# Substitutions in a nanobody directed at a bacterial helix-hairpin-helix protein

A tryptophan near the C-terminus of the target, a bacterial helix-hairpin-helix domain-containing protein, is the landmark of this site, and all three CDR loops of the starting nanobody (VHH) reach it. All structures and outcomes described here come from computation, not from measurement.

Target sequence: MHTISGRRNHRGAVKAKRSRPPEELQNIPGVGPSLARDLTDLGYDRVSQLRGSDPEQMYQKLCALRGEHIDRCVLYVFRCAVYFAGNSVHDPELLKWWNWKDAK

Starting nanobody: EVQLLESGGGLVQPGGSLRLSCAASGRTSSIFSMGWFRQAPGKGREFVATIIWHIGKTYYGDSVKGRFTISRDNSKNTAYLQMNSLRAEDTAVYYCAAATNYHGFGRYPEDYDYWGQGTQVTVSS

In silico complex, binder last:
């Protein structure tokens, strides 16, 4: 007797969820699940894809995508994130996303 | 997209002081860092100082550490290089540079996308 081969495994619905590199994005300082989803919505699935990006444009695009004002702390995290992704060796002070606030 | 205008160069006696200014215009919100390099005749460009714009963290070349101070004024989009205790070996053309990429921390000329015209500093008795 043939084993039924059409059984939906958890992977069917979970396959859509398992295409989820947000966990890698959470290695970025200040990026939790919410910001990882924001980065995914901006088209970033891997940390390396942030290299060369303009954090101002990322922030503006996110505001446009959401149709609302986003706390500027998100911009500071994006600045830190692009620095993080663009360098293999980091200055510890530059990994503190709150240090990337607007200059006085 | 970023334009840099340098000023403040000149002739000064050993032990004297001079302040260089570099005013940025254009897409200044994209600036990651601004810095200074110098070039004496027959030599390559030497790293002098850089400031990471938003953070305000500064880095200096070994030959100027303790004598030169880089600073910024965001309201004027201007970086400054205060040069104290000047020596004959500080004689060079000084170049302002700005980086808009977040690559490196700005001690190599290749890290910078935009350059000023250069201003001569001459330390002579």
């Amino acid at each position: 007797m043939h084993t039924i081969s059409g059984r939906r495994n958890h992977r069917g619905a979970v396959k859509a969820k398992r295409s989820r590199p947000p966990e890698e994005l959470q290695n970025i300082p200040g990026v939790g699940p919410s910001l990882a989803r924001d980065l995914t919505d901006l088209g970033y699935d891997r940390v390396s894809q942030l290299r060369g990006s303009d954090p101002e444009q990322m922030y503006q695009k996110l505001c446009a995508l959401r149709g609302e004002h986003i706390d500027r702390c998100v911009l500071y995290v994006f600045r830190c994130a692009v620095y993080f992704a663009g360098n293999s060796v980091h200055d510890p002070e530059l990994l503190k996303w709150w240090n990337w606030k607007d200059a006085k | 997209e970023v334009q840099l205008l340098e000023s403040g160069g000149g002739l000064v006696q050993p032990g004297g002081s001079l302040r260089l200014s570099c005013a940025a215009s254009g897409r200044t919100s994209s600036i990651f860092s601004m810095g200074w390099f110098r070039q004496a005749p027959g030599k390559g460009r030497e790293f002098v100082a850089t400031i990471i714009w938003h953070i305000g963290k500064t880095y200096y070349g070994d030959s100027v550490k303790g004598r030169f101070t880089i600073s910024r004024d965001n309201s004027k989009n201007t970086a400054y290089l205060q040069m104290n205790s000047l020596r004959a070996e500080d004689t060079a053309v000084y170049y302002c540079a700005a980086a808009t990429n977040y690559h490196g921390f700005g001690r190599y000329p290749e890290d910078y996308d935009y350059w000023g015209q250069g201003t001569q500093v001459t330390v002579s008795s």

Residues are numbered sequentially along each chain, not by an antibody scheme. The tryptophan is target Trp100, which shares a helical surface with Arg79, Tyr83, Leu94 and Asn99. Target loops contribute Asn87, Asp91 and the tail from Lys101 to Lys104. Each mutant is made from and compared with the current lead, initially the starting nanobody.

## 1. G104R

Binder Gly104 in CDR3, whose backbone hydrogen-bonds to target Asn87, becomes arginine. Predicted affinity decreases sharply, and the mutant cannot be placed on the target with confidence. A long, positively charged side chain may be hard to accommodate at this point in the loop.

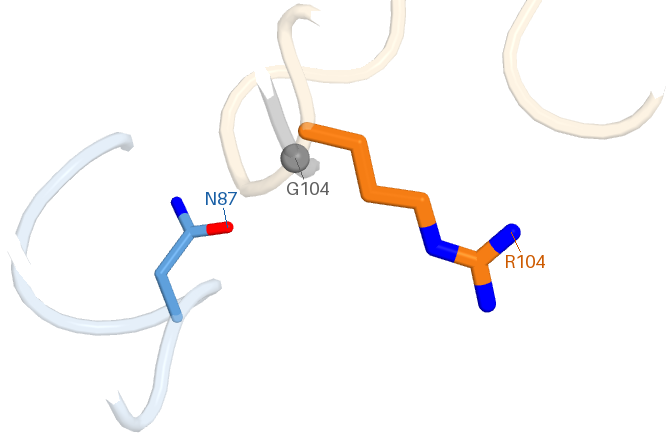
G104R laid onto the earlier design's pose beside target Asn87, with the old residue in gray, the new side chain in orange and the target in blue. Only one of the repeated predictions is pictured each time, with dashes for its possible hydrogen bonds; the description keeps to bonds found in a majority of the models.

## 2. I52L and H54Q

Two CDR2 residues change together: Ile52, which rests against target Trp100, and His54, which meets both Trp100 and Arg79. The mutant ranks far lower and has no reliable binding mode. Altered branching at position 52 or loss of the flat ring at 54 could spoil the fit around the tryptophan, but the effects cannot be separated.

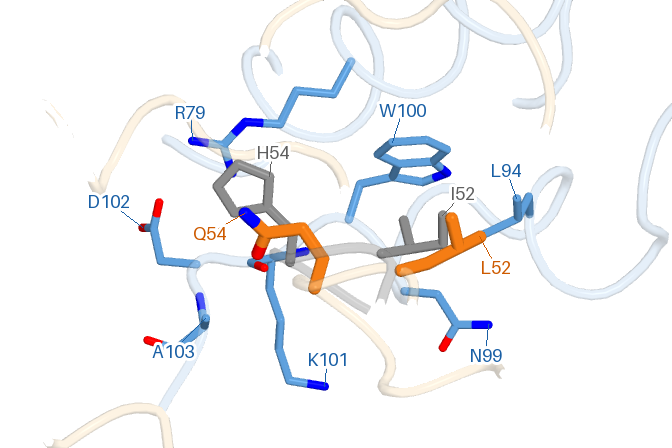
I52L and H54Q with target residues including Arg79, Leu94 and Trp100.

## 3. Y102F and H103W

In CDR3, Tyr102 becomes phenylalanine and His103 becomes tryptophan. The tyrosine lies against target Pro55, Arg79, Val82, Tyr83 and Trp100, with a backbone hydrogen bond to Asn87, while the histidine only grazes target Gly86 and Asn87. A large decrease in predicted affinity follows, leaving the complex uncertain. The missing hydroxyl, the bulkier neighboring ring or both may be responsible.

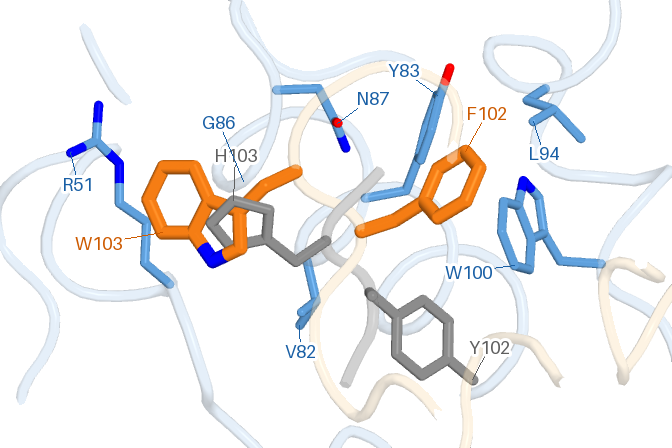
Y102F and H103W near target Val82, Tyr83, Gly86, Asn87 and Trp100.

## 4. W53G

Glycine replaces Trp53 of CDR2, which makes only slight contact with target Ala103. The mutant ranks far below the starting nanobody, which remains the current lead, and no dependable pose emerges. So slight a contact does not explain the result. The tryptophan may support the shape of CDR2, or glycine may make the loop too flexible.

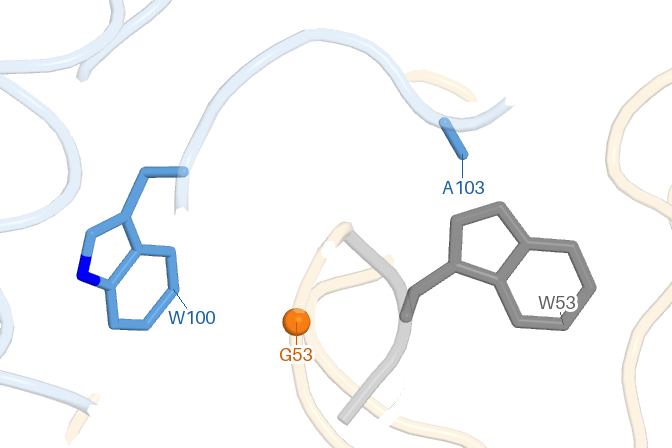
W53G laid onto the earlier design's pose, with target Trp100 and Ala103.

## 5. F32I

Phe32 of CDR1, whose ring sits against target Tyr83 and Trp100, is changed to isoleucine. Predicted affinity increases, and this mutant becomes the current lead.

Ile32 itself has no persistent contact with the target. Instead, new packing appears between binder Ile52 and target Leu94, binder Tyr59 and target Asp91, and binder Phe105 and target Trp100. Target Asp54 loses its salt bridge to binder Arg27 and its hydrogen bond to binder Ser30, and framework Asn74 loses its hydrogen bond to the backbone of target Ala103. Removing the ring seems to let the nanobody settle toward CDR2 and CDR3, with the added packing outweighing the lost polar contacts.

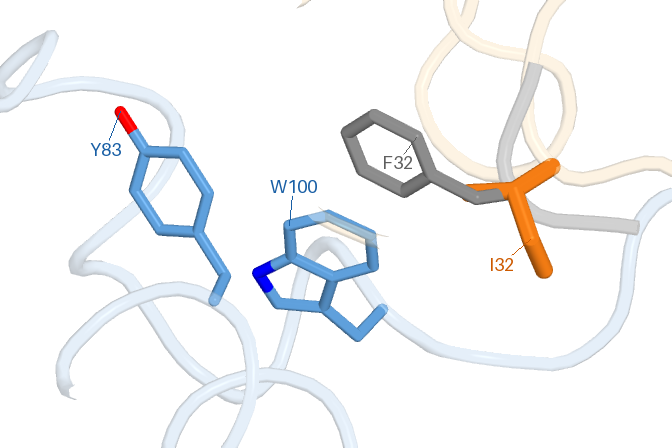
F32I with target Tyr83 and Trp100.

## 6. I55V and F105M

Valine replaces CDR2 Ile55, which contacts target Leu94, Asn99 and Trp100, and methionine replaces CDR3 Phe105, which contacts target Tyr83, Leu94 and Trp100. The mutant ranks higher, so both substitutions join F32I in the current lead.

Val55 keeps the same partners despite being one carbon smaller, whereas Met105 retains only target Tyr83. Less bulk may allow a closer fit around the target tryptophan, although this mutant alone cannot assign the gain to either substitution.

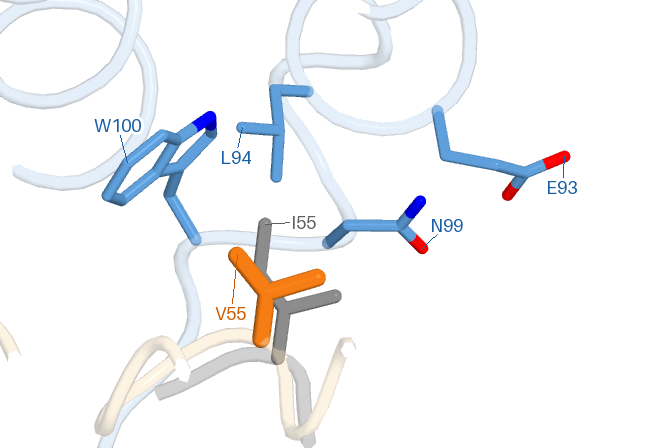
I55V with target Glu93, Leu94, Asn99 and Trp100.

## 7. V55I

Binder Val55, in contact with target Leu94, Asn99 and Trp100, reverts to isoleucine while Met105 stays. Predicted affinity decreases greatly. Ile55 still reaches Leu94 and Asn99 but loses Trp100, and a new hydrogen bond from binder Asn74 to the backbone of target Lys104 does not compensate. Valine is thus preferred alongside Met105, probably because the extra carbon disturbs a tight fit.

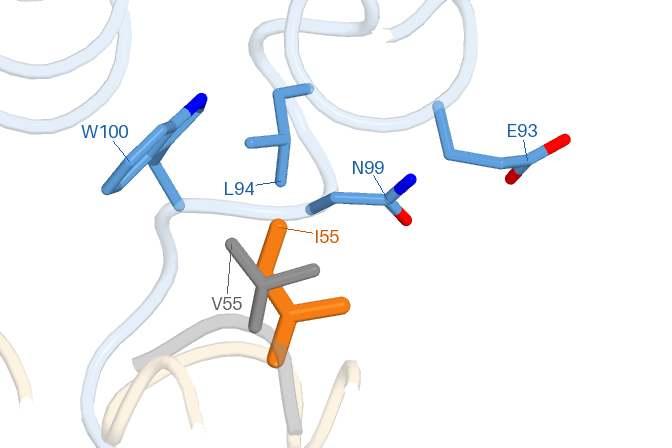
V55I beside target Glu93, Leu94, Asn99 and Trp100.

## 8. G104L

Leucine takes the place of binder Gly104, which contacts target Asn87 through a backbone hydrogen bond. The ranking is essentially unchanged, and the current lead keeps glycine. Leu104 preserves the bond and adds packing against target Tyr83 and Trp100, but binder Met105 loses Tyr83, suggesting an even trade. Bulk alone is therefore unlikely to explain G104R, although that substitution is made in a different background.

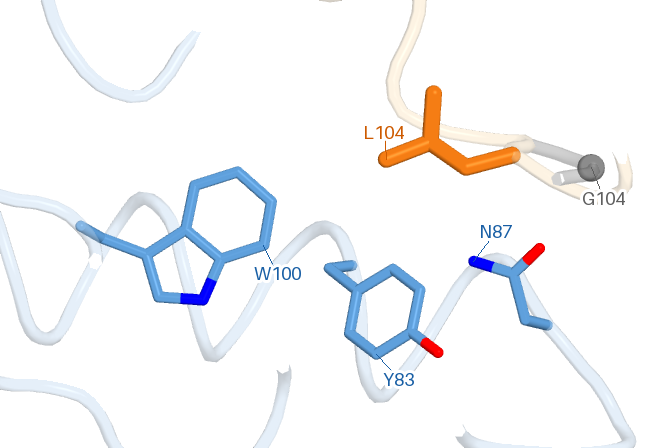
G104L with target Tyr83, Asn87 and Trp100.

## 9. Y102D

Aspartate is substituted for binder Tyr102, which spans target Pro55, Arg79, Val82, Tyr83 and Trp100. The mutant ranks much lower, with no well-defined complex. A short carboxylate presumably cannot cover this largely nonpolar patch and is costly to remove from water, even with the target arginine nearby.

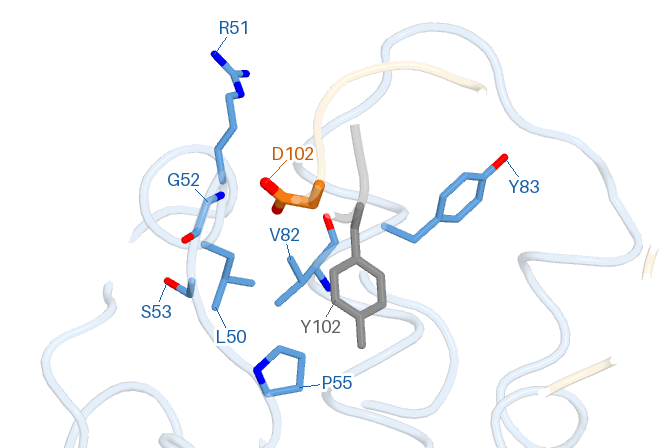
Y102D laid onto the earlier design's pose, with target residues including Arg51, Pro55, Val82 and Tyr83.

## 10. W53H and H54G

Adjacent CDR2 residues are replaced, Trp53 by histidine and His54 by glycine. Trp53 brushes target Ala103, while His54 lies against target Arg79 and Trp100 and, in the current lead, hydrogen-bonds to the backbone of target Lys101. The result is a steep decrease in predicted affinity.

His53 keeps the faint Ala103 contact, but Gly54 only skims target Asn99, Lys101 and Ala103, and binder Val55 comes away from target Leu94 and Trp100. The ring at position 54 may help seat its neighbor, though a contribution from W53H cannot be excluded.

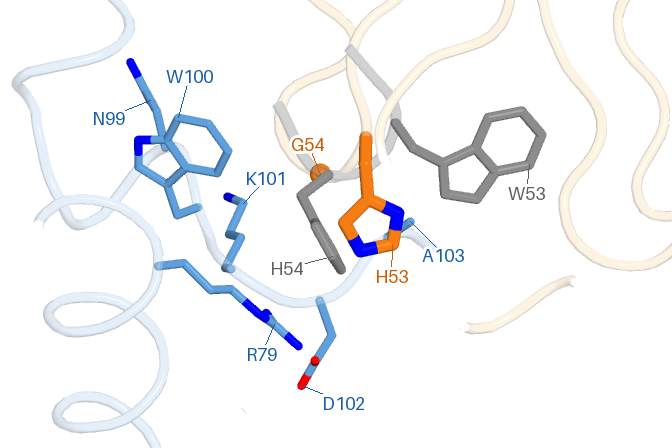
W53H and H54G near target Arg79, Asn99, Trp100, Lys101 and Ala103.

## 11. Y102L

Binder Tyr102, on the patch around target Val82, Tyr83 and Trp100, is exchanged for leucine. This mutant ranks far lower, and its position on the target is unresolved. Hydrophobic character alone appears insufficient, and the patch probably needs the reach and flat face of tyrosine.

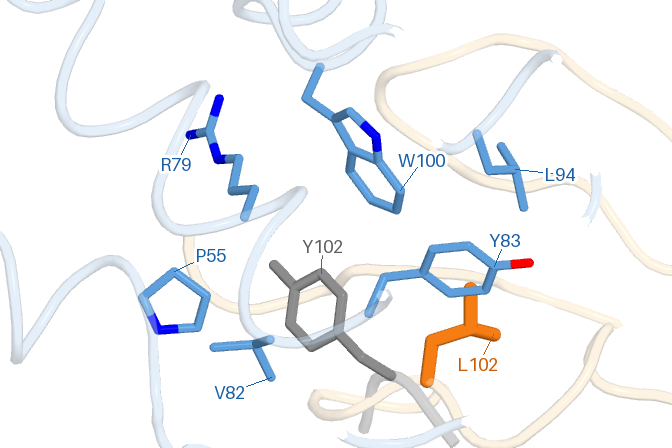
Y102L with target Pro55, Arg79, Val82, Tyr83, Leu94 and Trp100.

## 12. M105V

Met105 of CDR3, which leans on target Tyr83, is shortened to valine. Predicted affinity stays about level, and the substitution is not carried forward. Val105 makes only glancing contact with target Tyr83 and Leu94, while binder His103 gains a hydrogen bond to the backbone of target Gly86. That bond may offset the lost packing, or the methionine may contribute little in the first place.

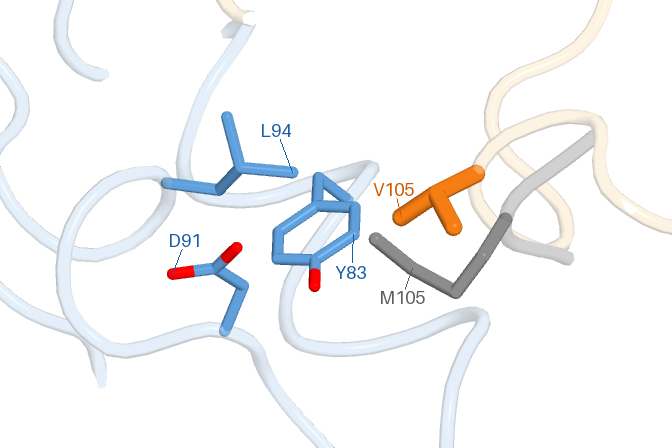
M105V with target Tyr83, Asp91 and Leu94.

## 13. V55P

Proline replaces binder Val55 at its contact with target Leu94, Asn99 and Trp100. The mutant ranks far below the current lead. Pro55 holds only Asn99, and the disruption spreads: binder His54 leaves target Trp100, binder Lys57 loses its salt bridge to target Asp91, and framework Asn74 no longer rests against target Ala103. Proline restricts the backbone and lacks an amide hydrogen, so it likely reshapes CDR2.

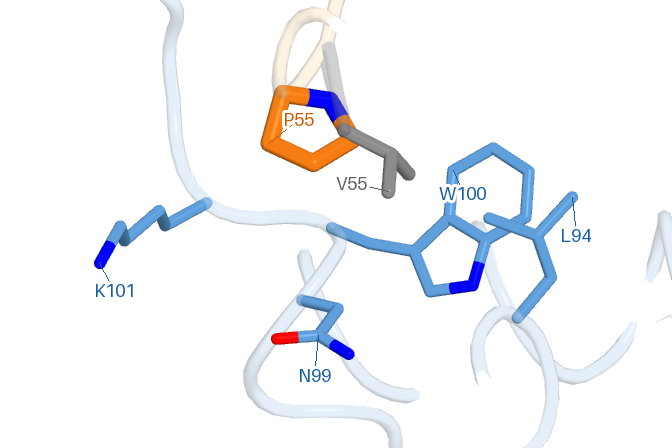
V55P with target Leu94, Asn99, Trp100 and Lys101.

## 14. Y59T

Tyr59 of CDR2, a hydrogen-bond partner of target Asp91, becomes threonine. Predicted affinity decreases by a wide margin. Thr59 makes no lasting target contact, and binder His54 also loses its packing against target Arg79. Threonine carries a hydroxyl too, but is apparently too short to bring it to the carboxylate.

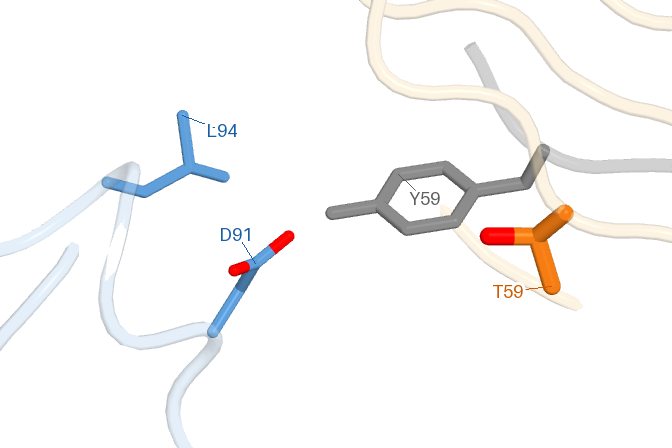
Y59T with target Asp91 and Leu94.

## 15. V55D and Y59D

Aspartate is introduced at both binder Val55, which meets target Leu94, Asn99 and Trp100, and binder Tyr59, which hydrogen-bonds to target Asp91. The mutant ranks much lower and yields no trustworthy pose. In the current lead's arrangement, one new charge would face nonpolar side chains and the other a like charge, so either could account for the loss.

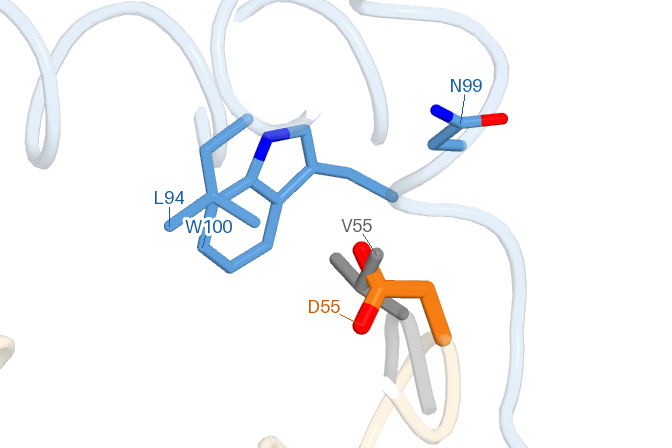
V55D laid onto the earlier design's pose, with target Leu94, Asn99 and Trp100.

## 16. V55L and K57Y

In CDR2, leucine replaces Val55, next to target Leu94, Asn99 and Trp100, and tyrosine replaces Lys57, the salt-bridge partner of target Asp91. Predicted affinity decreases strongly, and the binding mode becomes uncertain. Leucine may crowd position 55, as isoleucine seems to, and neutral tyrosine cannot form the ion pair. Neither substitution is tested alone.

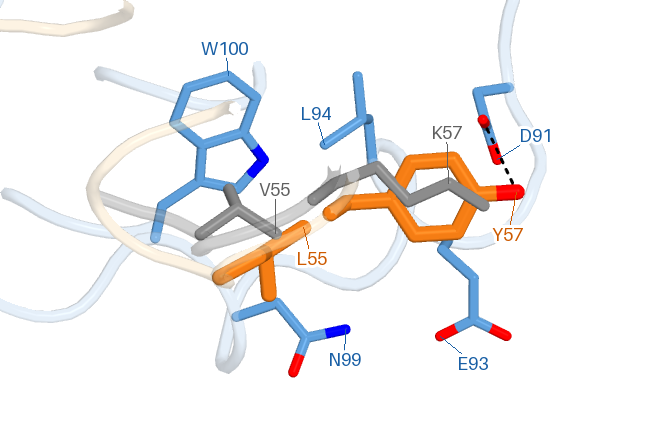
V55L and K57Y with target Asp91, Glu93, Leu94, Asn99 and Trp100.

## 17. Y102R and G104S

Binder Tyr102 becomes arginine and Gly104 becomes serine. Both original residues hydrogen-bond through their backbones to target Asn87, and the tyrosine also covers the patch that includes target Arg79 and Tyr83. The mutant ranks far lower and cannot be reliably positioned. Arginine would bring positive charge close to Arg79 and is the likelier cause, given the other results at position 102, but serine may contribute.

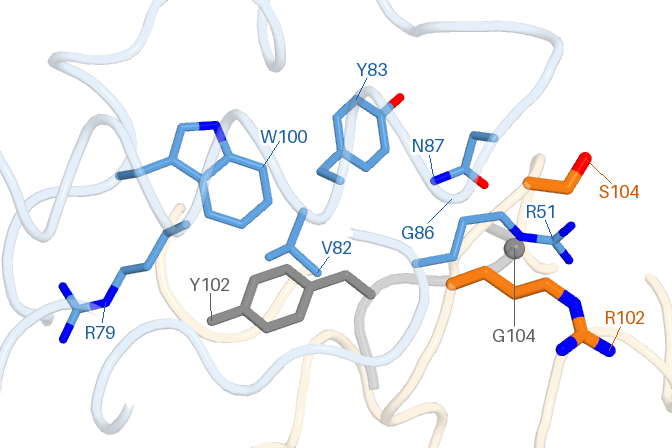
Y102R and G104S near target Arg79, Val82, Tyr83, Asn87 and Trp100.

## 18. H54E

Glutamate replaces binder His54, which contacts target Arg79 and Trp100 and hydrogen-bonds to the backbone of target Lys101. There is a large decrease in predicted affinity, with no convincing complex. Although glutamate could in principle pair with the arginine, the position seems to favor a ring that can both lie against these side chains and form the hydrogen bond.

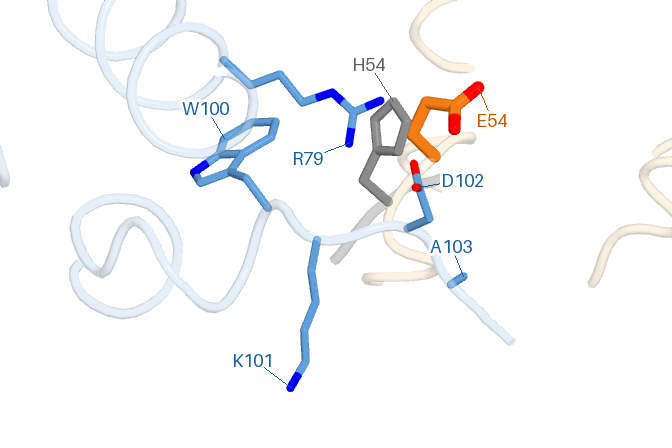
H54E with target Arg79, Trp100, Lys101, Asp102 and Ala103.

## 19. V55P and Y59K

Binder Val55, against target Leu94, Asn99 and Trp100, becomes proline, and binder Tyr59, hydrogen-bonded to target Asp91, becomes lysine. The mutant ranks much lower than the current lead, and its placement is unclear. V55P alone already causes a large predicted loss, so whether lysine could pair usefully with Asp91 remains open.

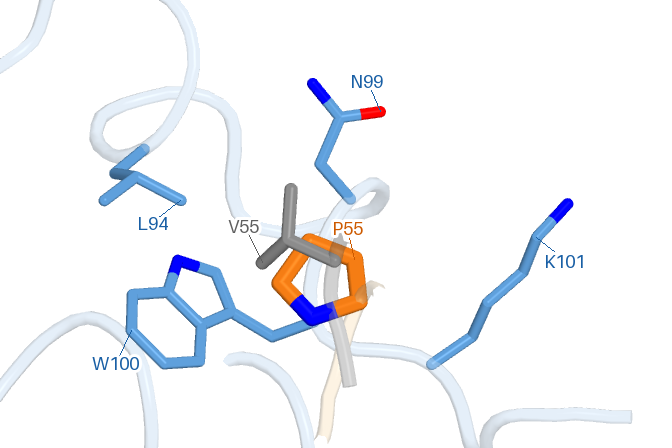
V55P beside target Leu94, Asn99, Trp100 and Lys101.

## The final design and what the predictions favor

The best design is mutant 6, carrying F32I, I55V and F105M. It ranks far higher than the starting nanobody, and its interface is predicted with moderate confidence.

Final nanobody: EVQLLESGGGLVQPGGSLRLSCAASGRTSSIISMGWFRQAPGKGREFVATIIWHVGKTYYGDSVKGRFTISRDNSKNTAYLQMNSLRAEDTAVYYCAAATNYHGMGRYPEDYDYWGQGTQVTVSS

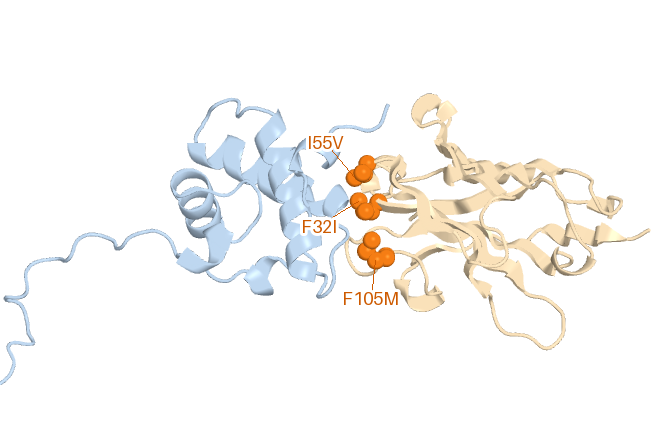
The final complex, with the target in pale blue, the binder in pale orange and the side chains that differ from the start as orange spheres.

The predictions favor a binder that surrounds target Trp100 with closely fitted side chains from CDR2 and CDR3. Binder Tyr102 covers the patch around target Val82 and Tyr83, His54 places a ring against target Arg79 and Trp100, and Ile52 and the compact Val55 bridge target Leu94 and Trp100. Target Asp91 is served by long polar side chains, the positive Lys57 and the hydrogen-bonding Tyr59 of the binder. The CDR3 backbone engages target Asn87, and framework Asn74 meets the target's tail.

More bulk near the tryptophan is not always favored, since isoleucine ranks above phenylalanine at binder position 32. There is some latitude at binder positions 104 (glycine or leucine) and 105 (methionine or valine). The predictions argue against aliphatic or charged replacements for Tyr102, glutamate at 54, proline or larger side chains at 55, a short residue at 59 and arginine at 104. They also favor keeping binder Trp53, despite its minimal contact with the target.